How does a small protein cover a surface where oily side chains lie among charges and hydrogen-bonding groups? It has to displace water from the first kind without leaving the others short of partners. That is the problem posed by our target, a guanylyl cyclase from Gammaproteobacteria.

The target sequence, possibly a single domain of the protein, is: MYGLINKAMQSMICEKFGDEQWDRIQAASGVPEDSFLTMRSYDDAITYDLVGAAAEVLGAPVDDCLKMFGEYWVLETAAKSYGPLMNASGDTMVEFLGNMNALHDRITGTFLDYVPPEFEVEELGDQRHRIHYISKRQGLVPFVVGLLSGLSQRFNSELEIHHQEQLDVEHGTHAIFEVSIR

We start from this helical minibinder of 94 residues: HLENLTPEERELEEEIGDAEEEAREVMIKVAKLMGPNPGAVFFFYGMQMAPYGDEDADPNDTLEESLRKFLKHQRRWLEIFKELLEELEEEANQ

Folding the sequences together gives this model.
Amino acid sequence: MYGLINKAMQSMICEKFGDEQWDRIQAASGVPEDSFLTMRSYDDAITYDLVGAAAEVLGAPVDDCLKMFGEYWVLETAAKSYGPLMNASGDTMVEFLGNMNALHDRITGTFLDYVPPEFEVEELGDQRHRIHYISKRQGLVPFVVGLLSGLSQRFNSELEIHHQEQLDVEHGTHAIFEVSIR
Amino acid sequence: HLENLTPEERELEEEIGDAEEEAREVMIKVAKLMGPNPGAVFFFYGMQMAPYGDEDADPNDTLEESLRKFLKHQRRWLEIFKELLEELEEEANQ
């Protein structure tokens, strides 16, 4: 993964729990880096070792750490870069997700060689949606739950996940969420 | 801190910064023409630059090799958005 993700995780831990907890987590992870270059590629194991150490040091499940990081990524990391523009026009979470689908459909319709979207949203009616997450990586489904939770907080929407299914495929993960967004 | 970059690495980071600024300008224009989805355009682009969009990343790369791969990936997406913008502009003129 690019160092952007590891740097964002370090920033989250320092901001929420303090520099001393980061020092403990970095030491417990066995990861030699105490800082990350945004554009450097790192072994995926570094990211997973940091999450595992965070879970151990903070006394929380790995899944809860990943969810927290997904929320932080949306609410703090992405929002710093794109937040003012994300709120332009007063979009709802449903409109935002629909607009991502519209953009994705135009790109895939024009550029036929692209990999399927990491996020695809189906409208089921009655404020219900089916969300598909597709990734080359395994073990990030709780992070995706965090992304959805962070988006719901950003748009002041109520998110309820009724069903969650995960298909581990030869080259990654396909997760399916059935949700209500009010 | 990135204080000890080689001249090649520093030049590549400057090119990445320039490409990012150009991509931001294109995305603003795309967002205006697609109507009520300006935030979705930037978020979608951000997901392609995030760790799960890095198809060619290799942890055995030098920093220079990693920067070259990222710049190539970034320029590919900039080209995609430029073509999308041209398509949207043509539609707006009809």

Every structure and binding effect here is computed, and none is measured. Each round is compared with the reference, the best design so far, and its replacements carry forward only if it improves on that design. Replaced residues always belong to the binder, and the partners they touch belong to the target.

We begin with tryptophan in place of Phe44: no predicted change in binding. From the binder's second helix, phenylalanine rests against the target's Leu103, His104 and Ile107. The larger ring keeps Leu103 and Ile107 but lets go of His104, so its extra surface finds no new partner.

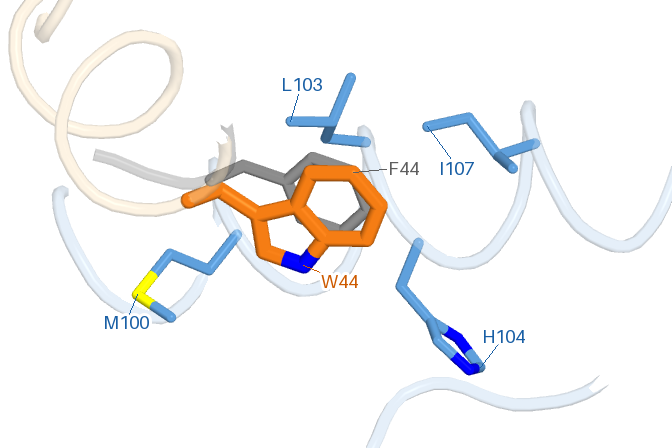
Tryptophan in place of Phe44, with the old side chain gray, the new one orange, and target Met100, Leu103, His104 and Ile107 blue. Each close-up shows one of several predicted models, with close polar atoms joined by dashes; the discussion ignores those that don't recur across predictions.

With leucine in place of Pro36, the binder is predicted to associate far more readily than the reference. Proline, in the loop before the second helix, only grazes the target. Leucine settles against Asn99 and Leu103, while the binder's neighboring Asn37 gains hydrogen bonds to Asn99 and the backbone of Met86. Added nonpolar contact and a less constrained loop may both help. This becomes the reference.

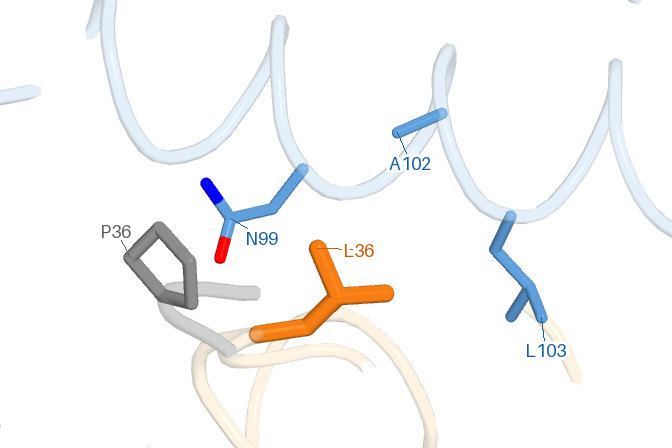
Leucine in place of Pro36 near target Asn99, Ala102 and Leu103, with the old binder laid onto the new pose.

The complex bearing threonine in place of Arg24 is expected to be about as tight as the reference. This first-helix arginine only brushes the target's Ser81, and threonine makes no lasting contact, so there seems little to lose.

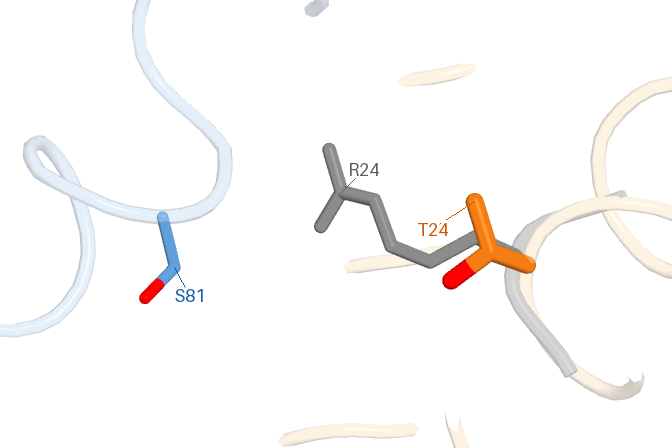
Threonine in place of Arg24, beside target Ser81.

Next, tryptophan in place of Phe44 together with alanine in place of Tyr52: a better binder, by prediction. Tryptophan now keeps Leu103, His104 and Ile107 and adds Met100. The loop alanine gives up tyrosine's contact with Pro117 and just reaches Arg137. Fuller burial of the ring could help, but tryptophan alone makes no difference in the starting design, so the credit stays with the pair. Both carry forward.

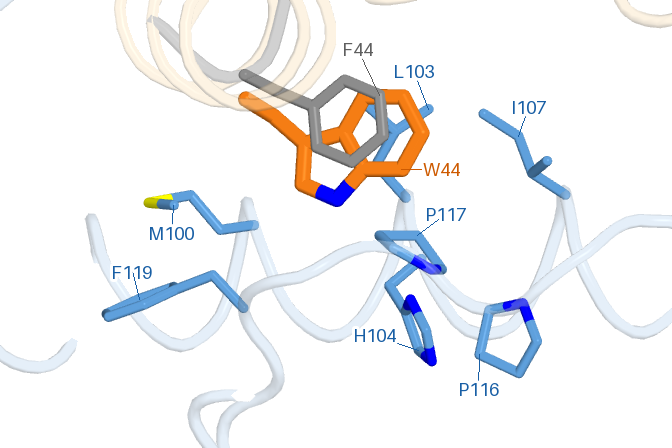
Tryptophan in place of Phe44, among target residues including Met100, Leu103, His104 and Ile107.

Given leucine in place of Phe42, the binder is predicted to associate about as readily as the reference. On the second helix, phenylalanine lies against Tyr82 and Leu85. Leucine keeps only Tyr82, which suggests that a smaller hydrophobic group suffices.

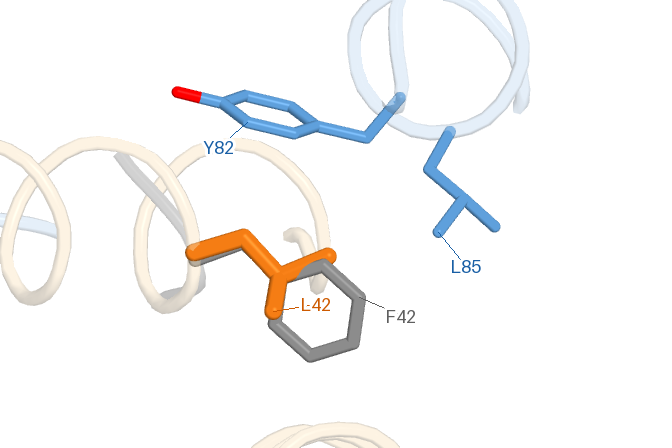
Leucine in place of Phe42, beside target Tyr82 and Leu85.

Now take tryptophan in place of Val41, leucine in place of Phe42 and threonine in place of Asp58. The modelled complex is far looser. Tryptophan still meets Leu103 and adds a hydrogen bond to the Asn99 backbone, but the binder's Met34 and Leu36 both lose Leu103. Threonine drops a faint loop contact with Ser41. Since the leucine is tolerated alone, crowding at position 41 is a plausible cause.

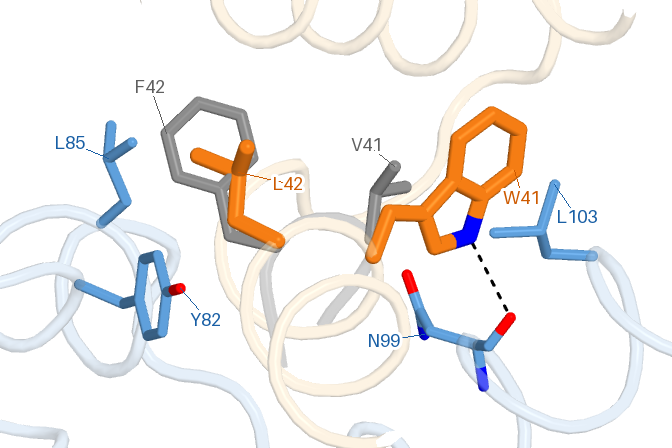
Leucine in place of Phe42 and tryptophan in place of Val41, with target Tyr82, Leu85, Asn99 and Leu103.

Phenylalanine in place of Val30: a worse binder, as computed. From the first helix, the ring reaches Leu103, which valine hardly touches. However, the binder's Met34 loses that same partner and its Phe81 loses Ile107, so the new contact may come at the expense of existing ones.

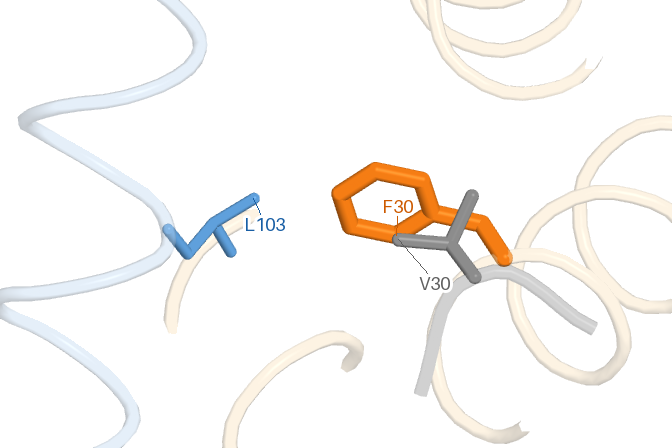
Phenylalanine in place of Val30, beside target Leu103.

A variant with phenylalanine in place of Gly39, asparagine in place of Ala40 and aspartate in place of Pro51 is predicted to associate far less readily. All three second-helix positions gain contacts: the ring with Ala78, Tyr82, Met86 and Phe96, the amide with the Phe96 backbone, and the carboxylate through a salt bridge to Arg137. But the aspartate also approaches the negative Glu118, and the binder's Leu36 and Asn37 lose contacts. Repulsion and a disturbed loop may outweigh the gains.

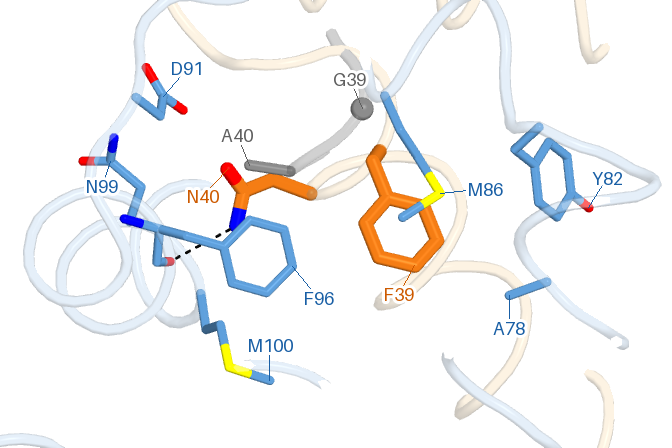
Phenylalanine in place of Gly39 and asparagine in place of Ala40, near target Tyr82, Met86, Phe96 and Asn99.

With lysine in place of Gln48, the modelled complex is likely no different in strength. On the second helix, glutamine skims Tyr114 and Pro117, and lysine skims His104, Pro116 and Glu118 without forming a salt bridge.

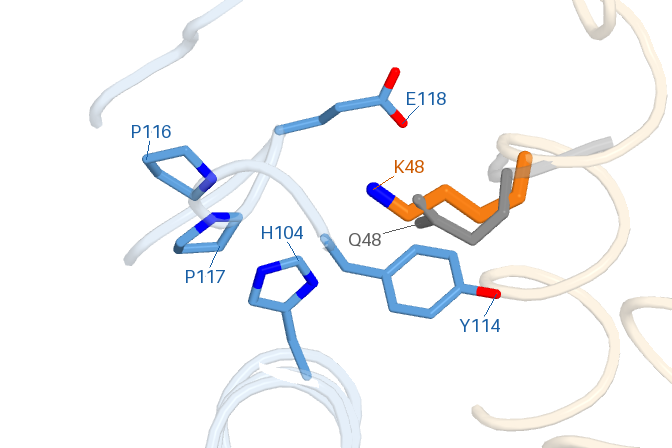
Lysine in place of Gln48, near target His104, Tyr114, Pro116, Pro117 and Glu118.

On the third helix, asparagine in place of Ser66 and methionine in place of Phe81: no predicted change in binding. Asparagine loses serine's hydrogen bond to the Ser41 backbone, and methionine gives up most of the ring's contact with Leu103 and Ile107. The binder's Leu84 now meets Ile107, perhaps compensating.

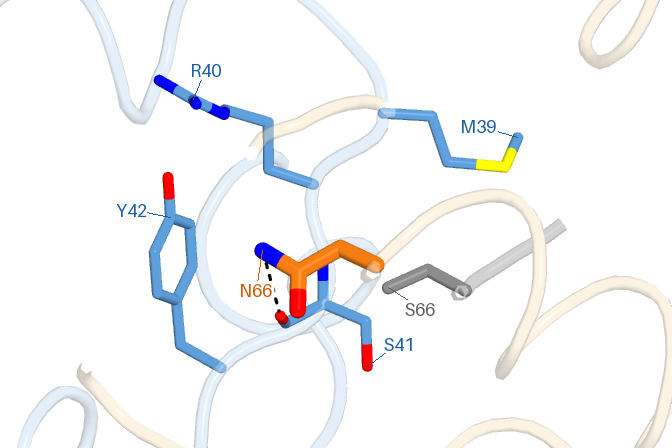
Asparagine in place of Ser66, beside target Met39, Arg40, Ser41 and Tyr42.

With glutamine in place of Met34 and tyrosine in place of Phe42, the binder is expected to associate less readily. Methionine, on the first helix, spans Leu103 and Arg106, whereas the polar glutamine keeps only Arg106. Tyrosine retains Tyr82 and Leu85. Lost hydrophobic cover on Leu103 is a reasonable explanation, though the added hydroxyl could also matter.

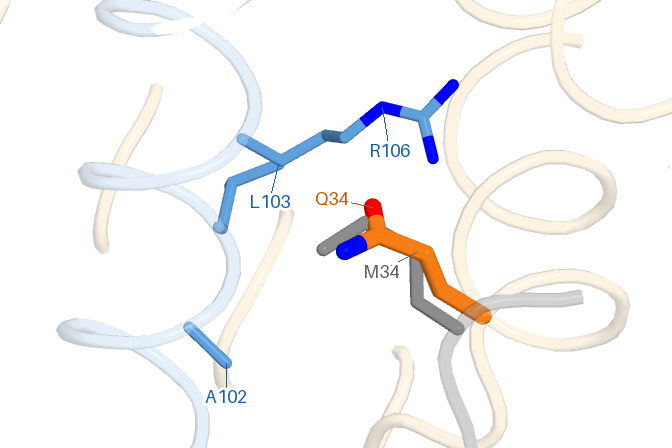
Glutamine in place of Met34, near target Ala102, Leu103 and Arg106.

The complex with serine in place of Thr6, isoleucine in place of Leu36 and methionine in place of Gln48 is predicted to be looser. Position 6 stays off the interface, and methionine gains Pro117. Isoleucine keeps Asn99 but misses Leu103, and the binder's Asn37 loses its hydrogen bond to Asn99. Branching next to the backbone may suit this loop poorly.

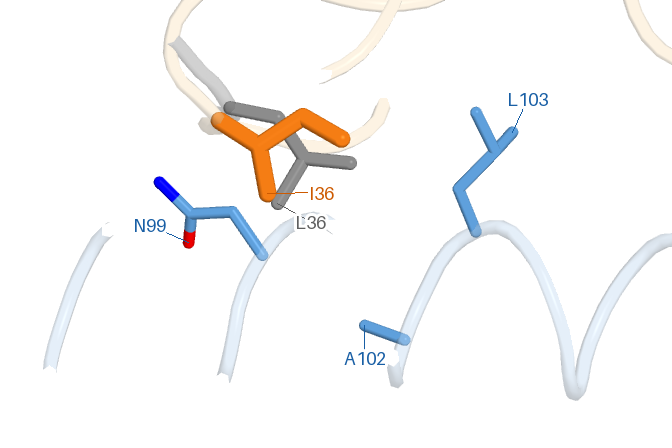
Isoleucine in place of Leu36, near target Asn99, Ala102 and Leu103.

Phenylalanine in place of Val41 and glutamine in place of Glu91: a far worse binder, by prediction. The ring still touches Leu103, but the binder's Asn37 loses its hydrogen bonds to Met86 and Asn99. On the third helix, a salt bridge to Arg106 becomes an ordinary hydrogen bond. Bulk at position 41 is again suspect, although this round cannot separate it from the lost charge.

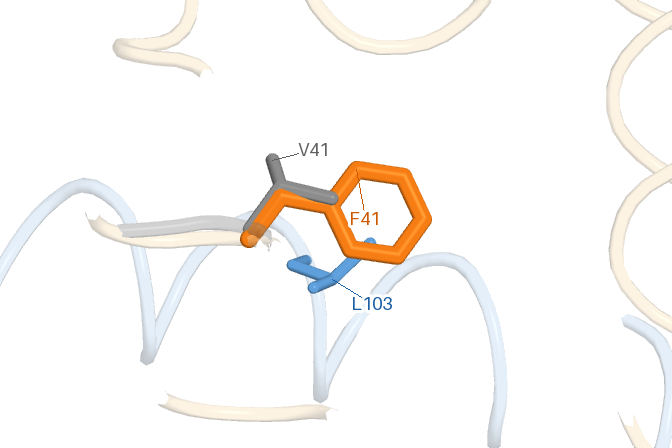
Phenylalanine in place of Val41, beside target Leu103.

Put valine in place of Phe43, methionine in place of Ile80 and asparagine in place of Glu91, and the binder is predicted to associate less readily. Phenylalanine extends from the second helix into a pocket lined by Val74, Tyr82, Phe96, Met100 and Leu151. Valine picks up Met86 but loses Val74, Tyr82 and Leu151. Methionine preserves contact with Phe111 and Tyr114, while asparagine forfeits the Arg106 salt bridge. Either loss could contribute.

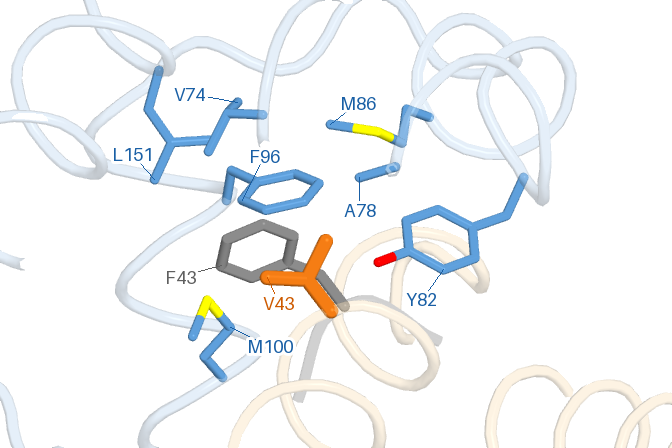
Valine in place of Phe43, among target residues including Val74, Tyr82, Phe96, Met100 and Leu151.

With serine in place of Gly39, glycine in place of Phe43 and leucine in place of Glu87, the modelled complex is looser than the reference. Position 39 makes only glancing contacts before and after. Glycine all but vacates the pocket, and leucine cannot keep glutamate's salt bridge to Arg106. The unfilled pocket is a plausible cost, though it is not tested alone.

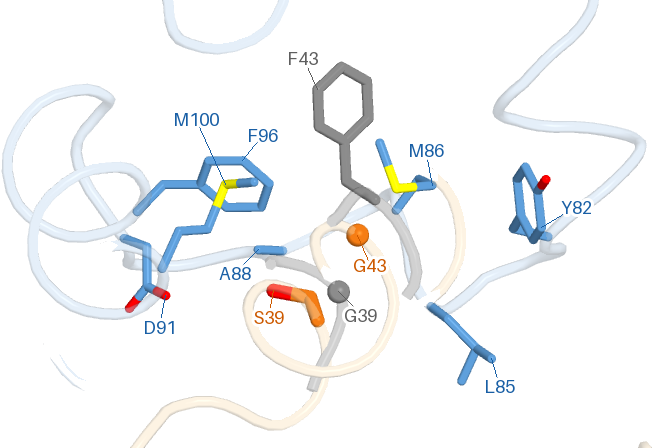
Glycine in place of Phe43 and serine in place of Gly39, near target Tyr82, Met86, Phe96 and Met100.

Methionine in place of Phe43: essentially no change in computed binding. Its flexible chain loses Val74 but still reaches Tyr82, Phe96, Met100 and Leu151. The pocket appears to need hydrophobic reach more than an aromatic ring.

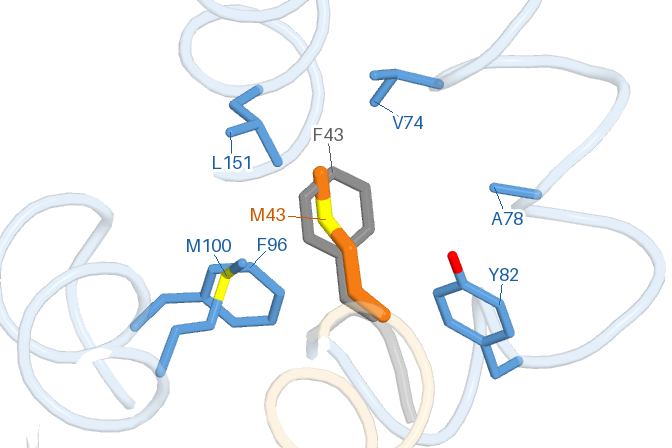
Methionine in place of Phe43, among target Val74, Ala78, Tyr82, Phe96, Met100 and Leu151.

A binder with arginine in place of His73, lysine in place of Glu83 and glutamine in place of Glu87 is expected to associate about as readily as the reference. Along the third helix, arginine grazes Tyr2 where histidine has no steady partner, and lysine keeps Phe111. Glutamine trades the Arg106 salt bridge for a hydrogen bond and also meets Phe111, so the charge at position 87 seems dispensable here.

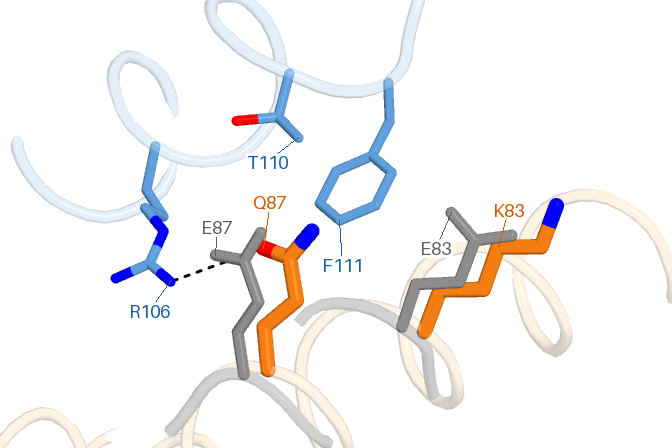
Glutamine in place of Glu87 and lysine in place of Glu83, near target Arg106, Thr110 and Phe111.

The complex bearing phenylalanine in place of Pro51, glutamine in place of Asp54 and alanine in place of Ser66 is predicted to be tighter. Phenylalanine keeps the backbone hydrogen bond to Arg137 and nestles among Met1, Ile5, Arg137 and Phe143. In the following loop, aspartate only brushes Tyr2, whereas the neutral glutamine lies against Asp44. Alanine retains Arg40 but loses the bond to Ser41. Burial of the ring is an appealing explanation, but the three replacements are judged together, and all are kept.

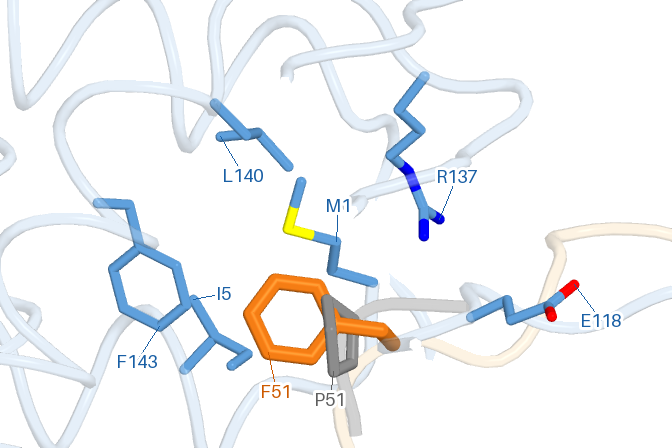
Phenylalanine in place of Pro51, among target residues including Met1, Ile5, Arg137 and Phe143.

That gives the best design of the series: HLENLTPEERELEEEIGDAEEEAREVMIKVAKLMGLNPGAVFFWYGMQMAFAGQEDADPNDTLEEALRKFLKHQRRWLEIFKELLEELEEEANQ

It carries Leu36, Trp44, Phe51, Ala52, Gln54 and Ala66. Its interface is modelled with confidence, and it is predicted to bind far better than the starting design.

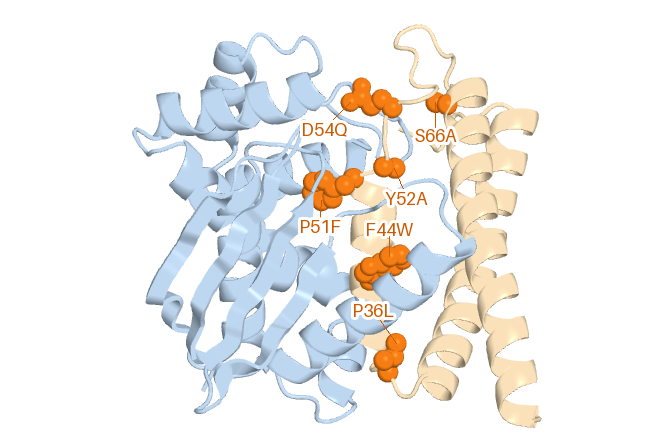
The final complex, with the target pale blue, the binder pale orange, and side chains that differ from the start as orange spheres.

So what does this target want? The predictions favor closely fitted hydrophobic cover on its Leu103 and Ile107, supplied by the binder's Met34, Leu36, Val41 and an aromatic ring at 44, with the clearest evidence for Leu36. They favor a long nonpolar side chain, phenylalanine or methionine, at binder position 43, and a loop that lets Asn37 make its hydrogen bonds. Less certainly, since the evidence comes from combined replacements, they favor phenylalanine at 51 and a glutamate at 91 facing the target's Arg106. Binder positions 24, 48 and 66 appear more forgiving, and 42 accepts leucine. The predictions argue against large rings at 30, 41 and perhaps 39, a short side chain at 43, a polar one at 34, and a negative charge at 51 near the target's Glu118. Above all, they favor adding contact where it leaves the fit around the target's Leu103 intact.